The target was a DUF7264 domain-containing protein from Nocardioides, possibly just one domain of it.

Target sequence: MSCSFSMGIDPEYVDLNLTTGADFTCTGELDQDFPAGSTLSLVFTTESPTSWAATITGPEAVWQVDKAAADTVPDGTGVRLVYVNGSTDQVWAAGKVRRHG

The site consisted mostly of strands and adjoining loops, with small polar side chains beside nonpolar patches. The binder was a 124-residue nanobody, numbered sequentially rather than by an antibody scheme.

Starting design: DVQLVESGGGLVQPGGSLRLSCAYSGSVDAINQIDWYRQAPGKERELVAGITFQHYSPADSTNYADSVKGRFTISRDSAKNTVYLQMNSLKPEDTAVYYCNAIIVGYDPTERYWGQGTQVTVSS

Predicted starting complex, target first:
């Protein structure tokens, strides 16, 4: 599954689609490299997992979450896409988990 | 809460090496990233290197300030709850207090925790 997102101060509402028994994969891309020190995370209302951090390489943010971990997140769980760098803390998107299967 | 303790600083000659340690404890499963920062006298604190914890993949991701690329390596030993900064080819410009910083990205506000720092001095 691929996803796209935009940088900004006006977060979008999005659903995070998870398929039971499948790995979660997602790639986002900026117009330029992420600054050093950047994190981009999918943050849940659950205590376990609390969040999934993307692997950042240049302008790309990639999630590759094994199905065992992905299956632990219930349908309807609140989720936010949160960017952090230094003192910067921004919510780029917010929504809920939609579980298929 | 997360506690951080830096160690490994000291006096070293130009061209030498040091390895800094950042021992982390407390809510360790919640940590998203640990960064090393440094602050030289009269200057602002600056990012040196960061490591993003990958709980679902065999390898963490890392990033570096341009001034240290190729010379410094950040790594983690999750069994020891310790992040390391291997500093090679040290220059007088690397002289600073080095701090580690832990970031927990939560649904309610992001939490940031700092250590007290360790001094690195590079001089002949």
């Amino acid at each position: 599954m691929s996803c796209s997102f935009s940088m900004g101060i006006d977060p979008e509402y999005v659903d995070l689609n998870l398929t039971t028994g499948a790995d979660f994969t997602c790639t986002g891309e900026l117009d330029q490299d992420f600054p050093a020190g950047s994190t981009l995370s999918l943050v849940f209302t659950t205590e376990s997992p609390t969040s999934w951090a993307a692997t950042i390489t240049g302008p790309e943010a990639v999630w590759q979450v094994d199905k065992a971990a992905a299956d632990t997140v219930p349908d309807g769980t609140g989720v936010r896409l949160v960017y952090v760098n230094g003192s910067t803390d921004q919510v780029w998107a917010a929504g809920k988990v939609r579980r298929h299967g | 809460d997360v506690q951080l303790v830096e160690s490994g600083g000291g006096l070293v000659q130009p061209g030498g090496s040091l390895r800094l340690s950042c021992a982390y404890s407390g809510s360790v499963d919640a940590i998203n990233q640990i960064d090393w920062y440094r602050q030289a006298p009269g200057k602002e604190r600056e990012l040196v290197a960061g490591i993003t914890f990958q709980h679902y993949s065999p390898a963490d991701s890392t990033n570096y300030a341009d001034s240290v690329k190729g010379r410094f390596t950040i790594s983690r030993d999750s069994a020891k709850n310790t992040v390391y900064l291997q500093m090679n080819s040290l220059k007088p410009e690397d002289t600073a207090v080095y701090y580690c910083n832990a970031i927990i990205v939560g649904y309610d506000p992001t939490e940031r925790y700092w250590g007290q720092g360790t001094q690195v001095t590079v001089s002949s």

All structures and binding outcomes here were predicted by a model, and none was measured. Each candidate made replacements in the running best, initially the starting design.

The first candidate carried N32D in CDR1 and Y56G in CDR2, and predicted binding weakened sharply. Binder N32 had hydrogen-bonded to target S51, while Y56 had rested against target W52, V65 and A69. No reliable pose emerged, so either the added charge or the missing ring could have been responsible.

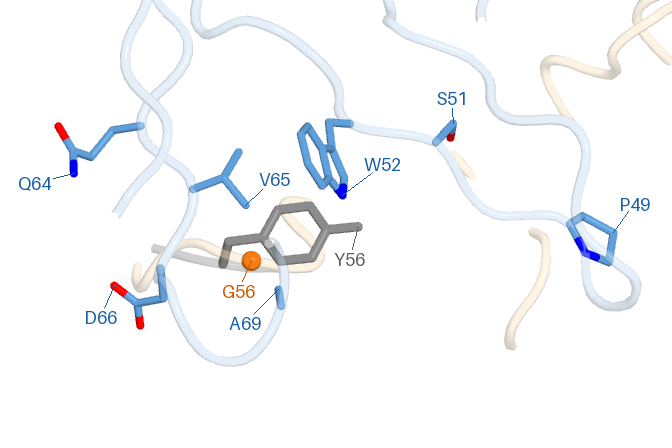
Y56G near target W52, V65 and A69, with the old side chain gray, the new one orange and target residues blue. Each close-up shows one of several predicted models, with close polar atoms joined by dashes; the text follows the consensus of the predictions, so the two can differ.

Under T52F in CDR2 and T110H in CDR3, predicted binding was far worse. Binder T52 had only grazed the target, whereas T110 had touched target V84 and hydrogen-bonded to D89. Both replacements added bulk, but the pose was too uncertain to show crowding.

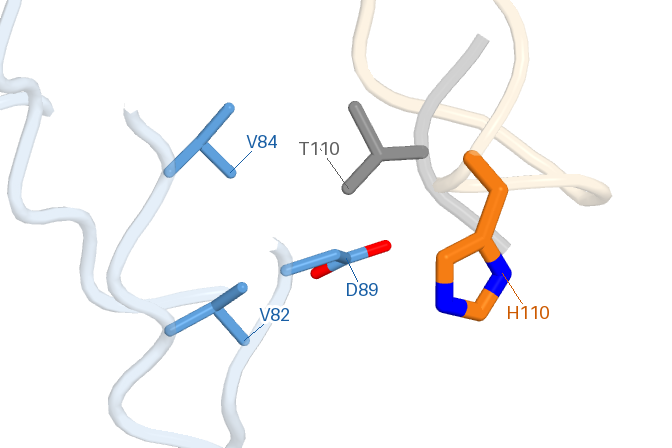
T110H laid onto the earlier pose, beside target V82, V84 and D89.

Predicted affinity for the Y56R and R112V variant dropped steeply. It put a flexible charge where the ring had met target W52, and shortened the CDR3 side chain that had hydrogen-bonded to the backbone of target G86 and T88. The model could not place it confidently.

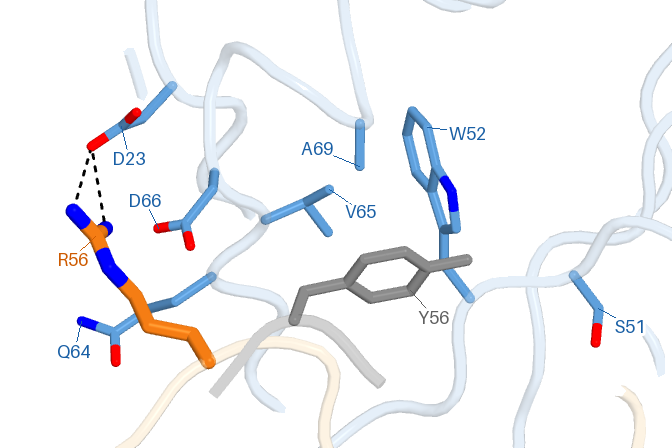
Y56R near target W52, V65, D66 and A69.

With Q33S and R112K, the binder was predicted to bind more weakly than the running best. Binder Q33 in CDR1 had hydrogen-bonded to the backbone of target G37 and touched T39. Serine has less reach, and lysine lacks arginine's forked tip, but no dependable pose showed which mattered.

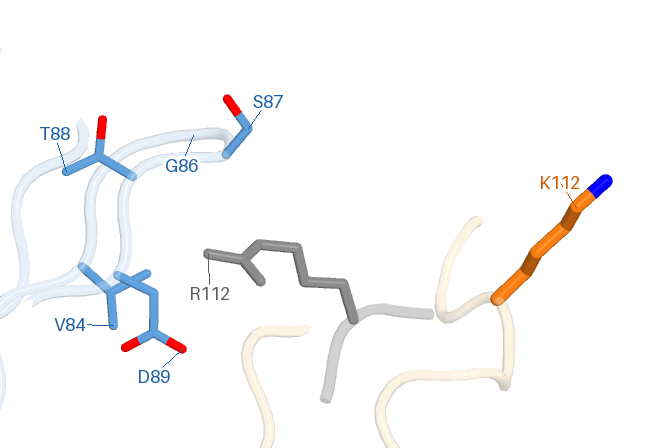
R112K laid onto the earlier pose, near target G86, S87, T88 and D89.

What T110V and R112H did, basically, was leave predicted binding about where it was. Binder V110 lay against target V84 and D89 without threonine's hydrogen bonds, while H112 left the G86 loop and bonded to D89, perhaps compensating. The starting design remained the running best.

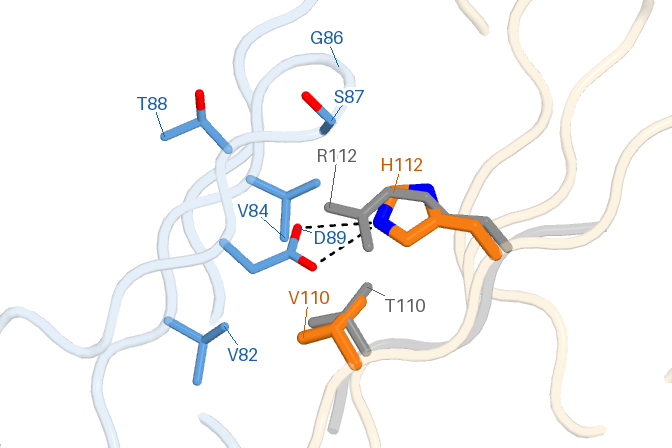
T110V and R112H beside target V84, G86 and D89.

The Y56P and Y107R variant's engagement with the target was predicted to fade. Binder P56 kept only target A69. In CDR3, Y107 had covered target V43, F44, T45, V79 and R80, but R107 found no lasting contact. A positive side chain plausibly suited neither this partly nonpolar patch nor neighboring R80.

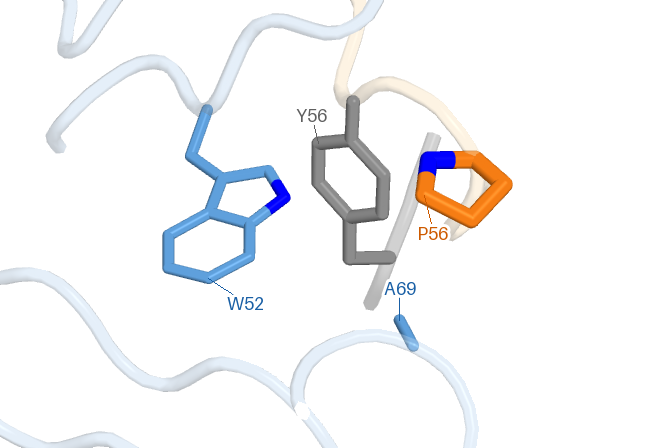
Y56P near target W52 and A69, with the old binder laid onto the new pose.

For G106A and R112F, both in CDR3, predicted binding was essentially unchanged. Binder A106 reached target P49, and F112 traded the loop hydrogen bonds for packing against target V84, while Y107 lost target V43 and F44. Gains and losses may have cancelled, and neither replacement was kept.

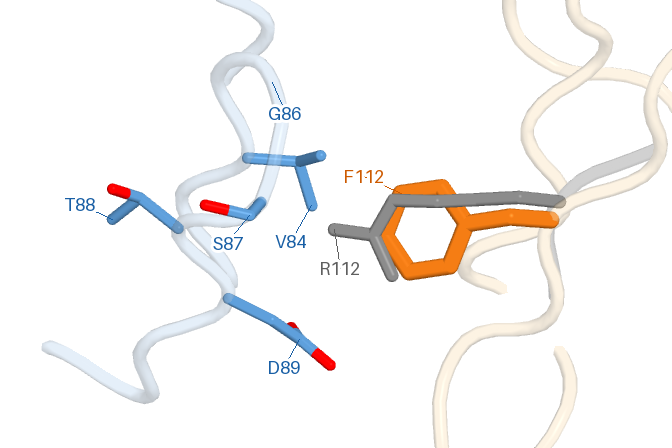
R112F near target V84, G86, S87 and T88.

Under N32Y and Q54Y, predicted binding was much worse. Binder N32 had hydrogen-bonded to target S51, and Q54 in CDR2 to target T55 and the A54 backbone. Large rings may have fitted these polar spots poorly, though no trustworthy pose resulted.

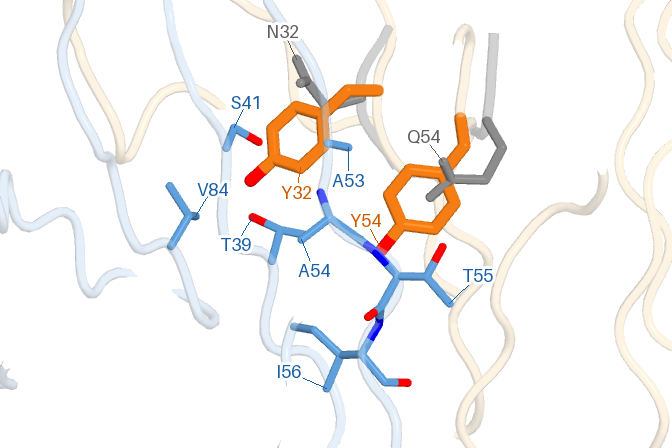
N32Y and Q54Y laid onto the earlier pose, near target S41, A54 and T55.

Predicted affinity for the V105L and G106Y variant went up, making it the running best. In a shifted pose, the longer L105 in CDR3 added target V43 to its contacts with V82 and V84. Where glycine had hardly touched, binder Y106 met target T45 and P49 and hydrogen-bonded to the T46 backbone. Both new residues also bonded to target R80 through their backbones. Fuller coverage probably helped, though the credit was shared.

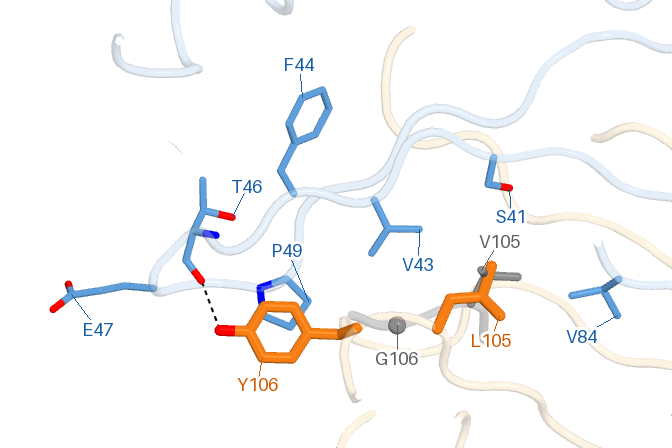
V105L and G106Y near target V43, T46, P49 and V84.

With Q33N and I103V added, the binder was predicted to bind more strongly and became the running best. The shorter N33 still touched target T39 but lost its hydrogen bond, and V103 in CDR3 lost a marginal contact with target V84. The pose moved again, bringing binder N32 to target S41 and framework L47 onto target A36 and G37. The trimming may have let neighbors settle closer.

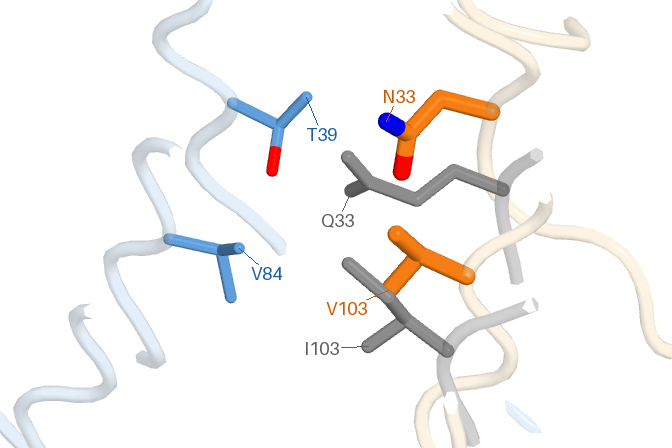
Q33N and I103V near target T39 and V84.

What F53I and L105E did, basically, was greatly reduce predicted binding. Position 53 in CDR2 only brushed target A53 before and after. Binder E105 still touched target V43 and gained a hydrogen bond to S41, which may not have repaid the cost of placing a charge against nonpolar surface.

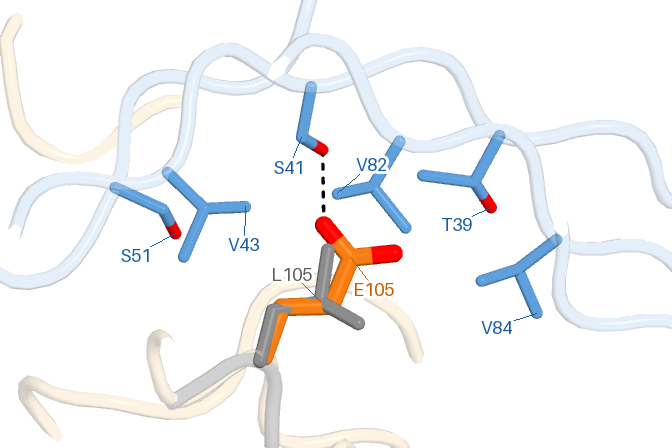
L105E near target S41, V43, V82 and V84.

The L105W and Y107M variant's engagement was predicted to fade markedly. Binder L105 had sat on target V43, and Y107 had spanned target V43 to T45 and G78 to R80. Tryptophan may have been too large or methionine too narrow, but the pose remained unresolved.

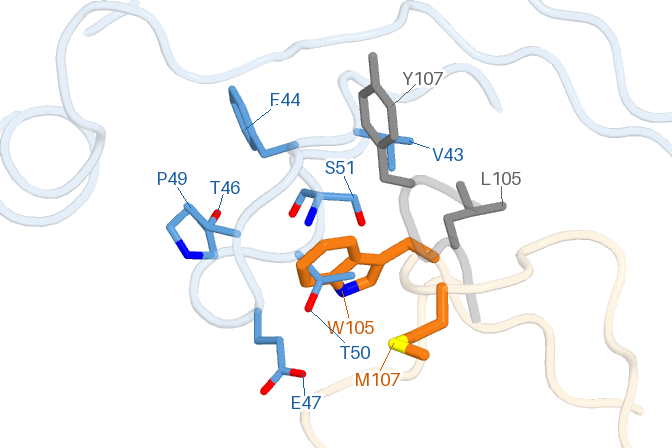
L105W and Y107M laid onto the earlier pose, near target V43, F44 and P49.

For Y107M and R112K, predicted binding weakened relative to the running best. Binder M107 merely skimmed target R80, giving up the ring's broad contact. K112 kept the hydrogen bond to target G86 but lost S87 and the salt bridge arginine had by now formed with D89. Since other pairs had tolerated changes at 112, the missing ring was the likelier cause.

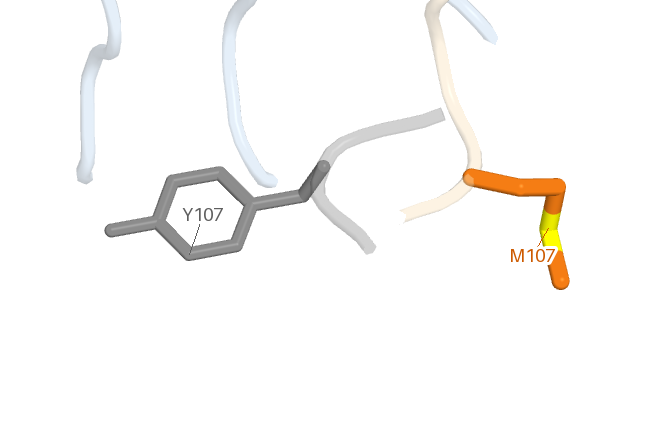
Y107M, with the old binder laid onto the new pose and no target residue close enough to draw.

Under N32Y and Y56Q, predicted binding was far worse. The pair removed the small amide that bonded to target S41 and S51, along with the ring lying against target P49, W52 and A69. Without a credible pose, their effects could not be separated.

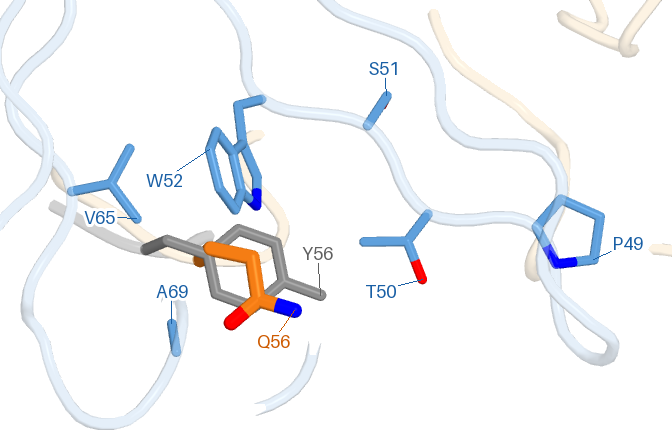
Y56Q near target P49, W52 and A69.

Predicted affinity for the F53L and S57D variant fell sharply. Binder L53 made no steady contact. In CDR2, S57 had hydrogen-bonded to the backbone of target Q64, whereas D57 lost that bond and sat near target D66, where like charges may have repelled.

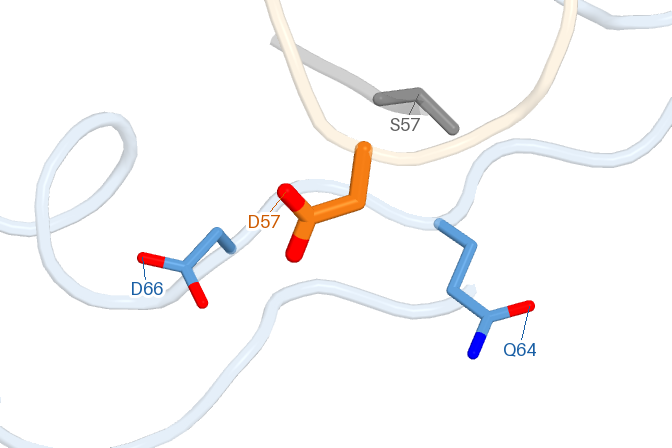
S57D beside target Q64 and D66.

With S57G and P109G, the binder was predicted to bind more strongly and took over as the running best. G57 also lost the bond to target Q64, but binder Y56 gained a backbone-to-backbone hydrogen bond with target D66, and P58 settled against target Q64. Position 109 in CDR3 had no steady contact in either form. Glycine's flexibility may have helped either loop adjust.

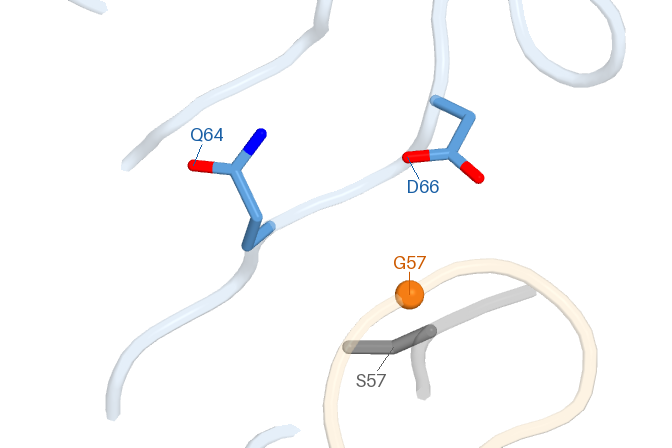
S57G beside target Q64 and D66.

What Q54I and G57Q did, basically, was leave predicted binding about level, and they were not kept. Binder I54 packed against target A53 instead of hydrogen-bonding to its backbone, and Q57 only grazed target T55 and Q64. Binder Y56 exchanged target P49, D66 and A69 for A53, W63 and Q64, apparently an even trade.

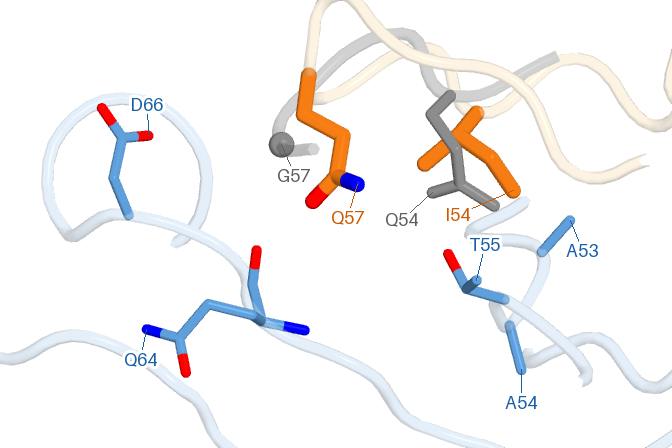
Q54I and G57Q near target A53, T55, Q64 and D66.

The F53D and Y56F variant's engagement was predicted to fade greatly. Binder D53 made no lasting contact, F56 retained only target A69, and R112 lost its salt bridge to target D89. The missing hydroxyl could not be blamed alone, since every candidate replacing F53 fared much worse. That residue's faint contact did not explain this, so it may have supported the loop's shape.

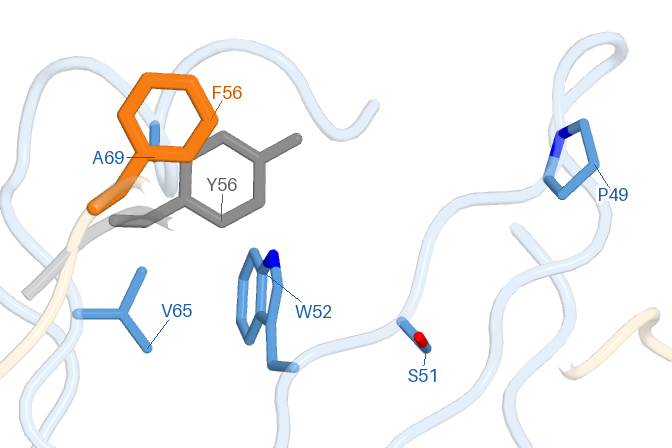
Y56F near target P49, W52 and A69.

The overall best design carried Q33N, I103V, V105L, G106Y, S57G and P109G. It was predicted to bind far better than the start, with a confidently modelled interface.

Final design: DVQLVESGGGLVQPGGSLRLSCAYSGSVDAINNIDWYRQAPGKERELVAGITFQHYGPADSTNYADSVKGRFTISRDSAKNTVYLQMNSLKPEDTAVYYCNAVILYYDGTERYWGQGTQVTVSS

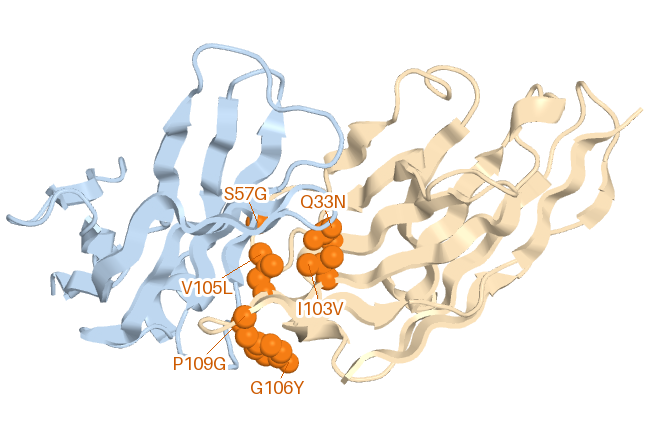
The final complex, with the target pale blue, the binder pale orange and side chains differing from the start as orange spheres.

The predictions favored broad packing edged with hydrogen bonds, although paired replacements left each position's role an inference. In CDR3, they favored leucine at 105 on target V43 and V84, tyrosine at 106, finally against target T50, and tyrosine at 107 across target F44, T45 and G78 to R80. In CDR2, they favored tyrosine at 56 against target P49, W52 and A69, with F53 retained and glycine at 57. In CDR1, they favored small amides, N32 for target S41 and S51 and N33 for target T39. Binder Q54, T110 and R112 supplied polar contacts but tolerated some replacements.

The predictions argued against removing the rings at binder positions 53, 56 or 107, putting bulk or negative charge at 32 or 105, and placing an acidic side chain at 57 beside target D66.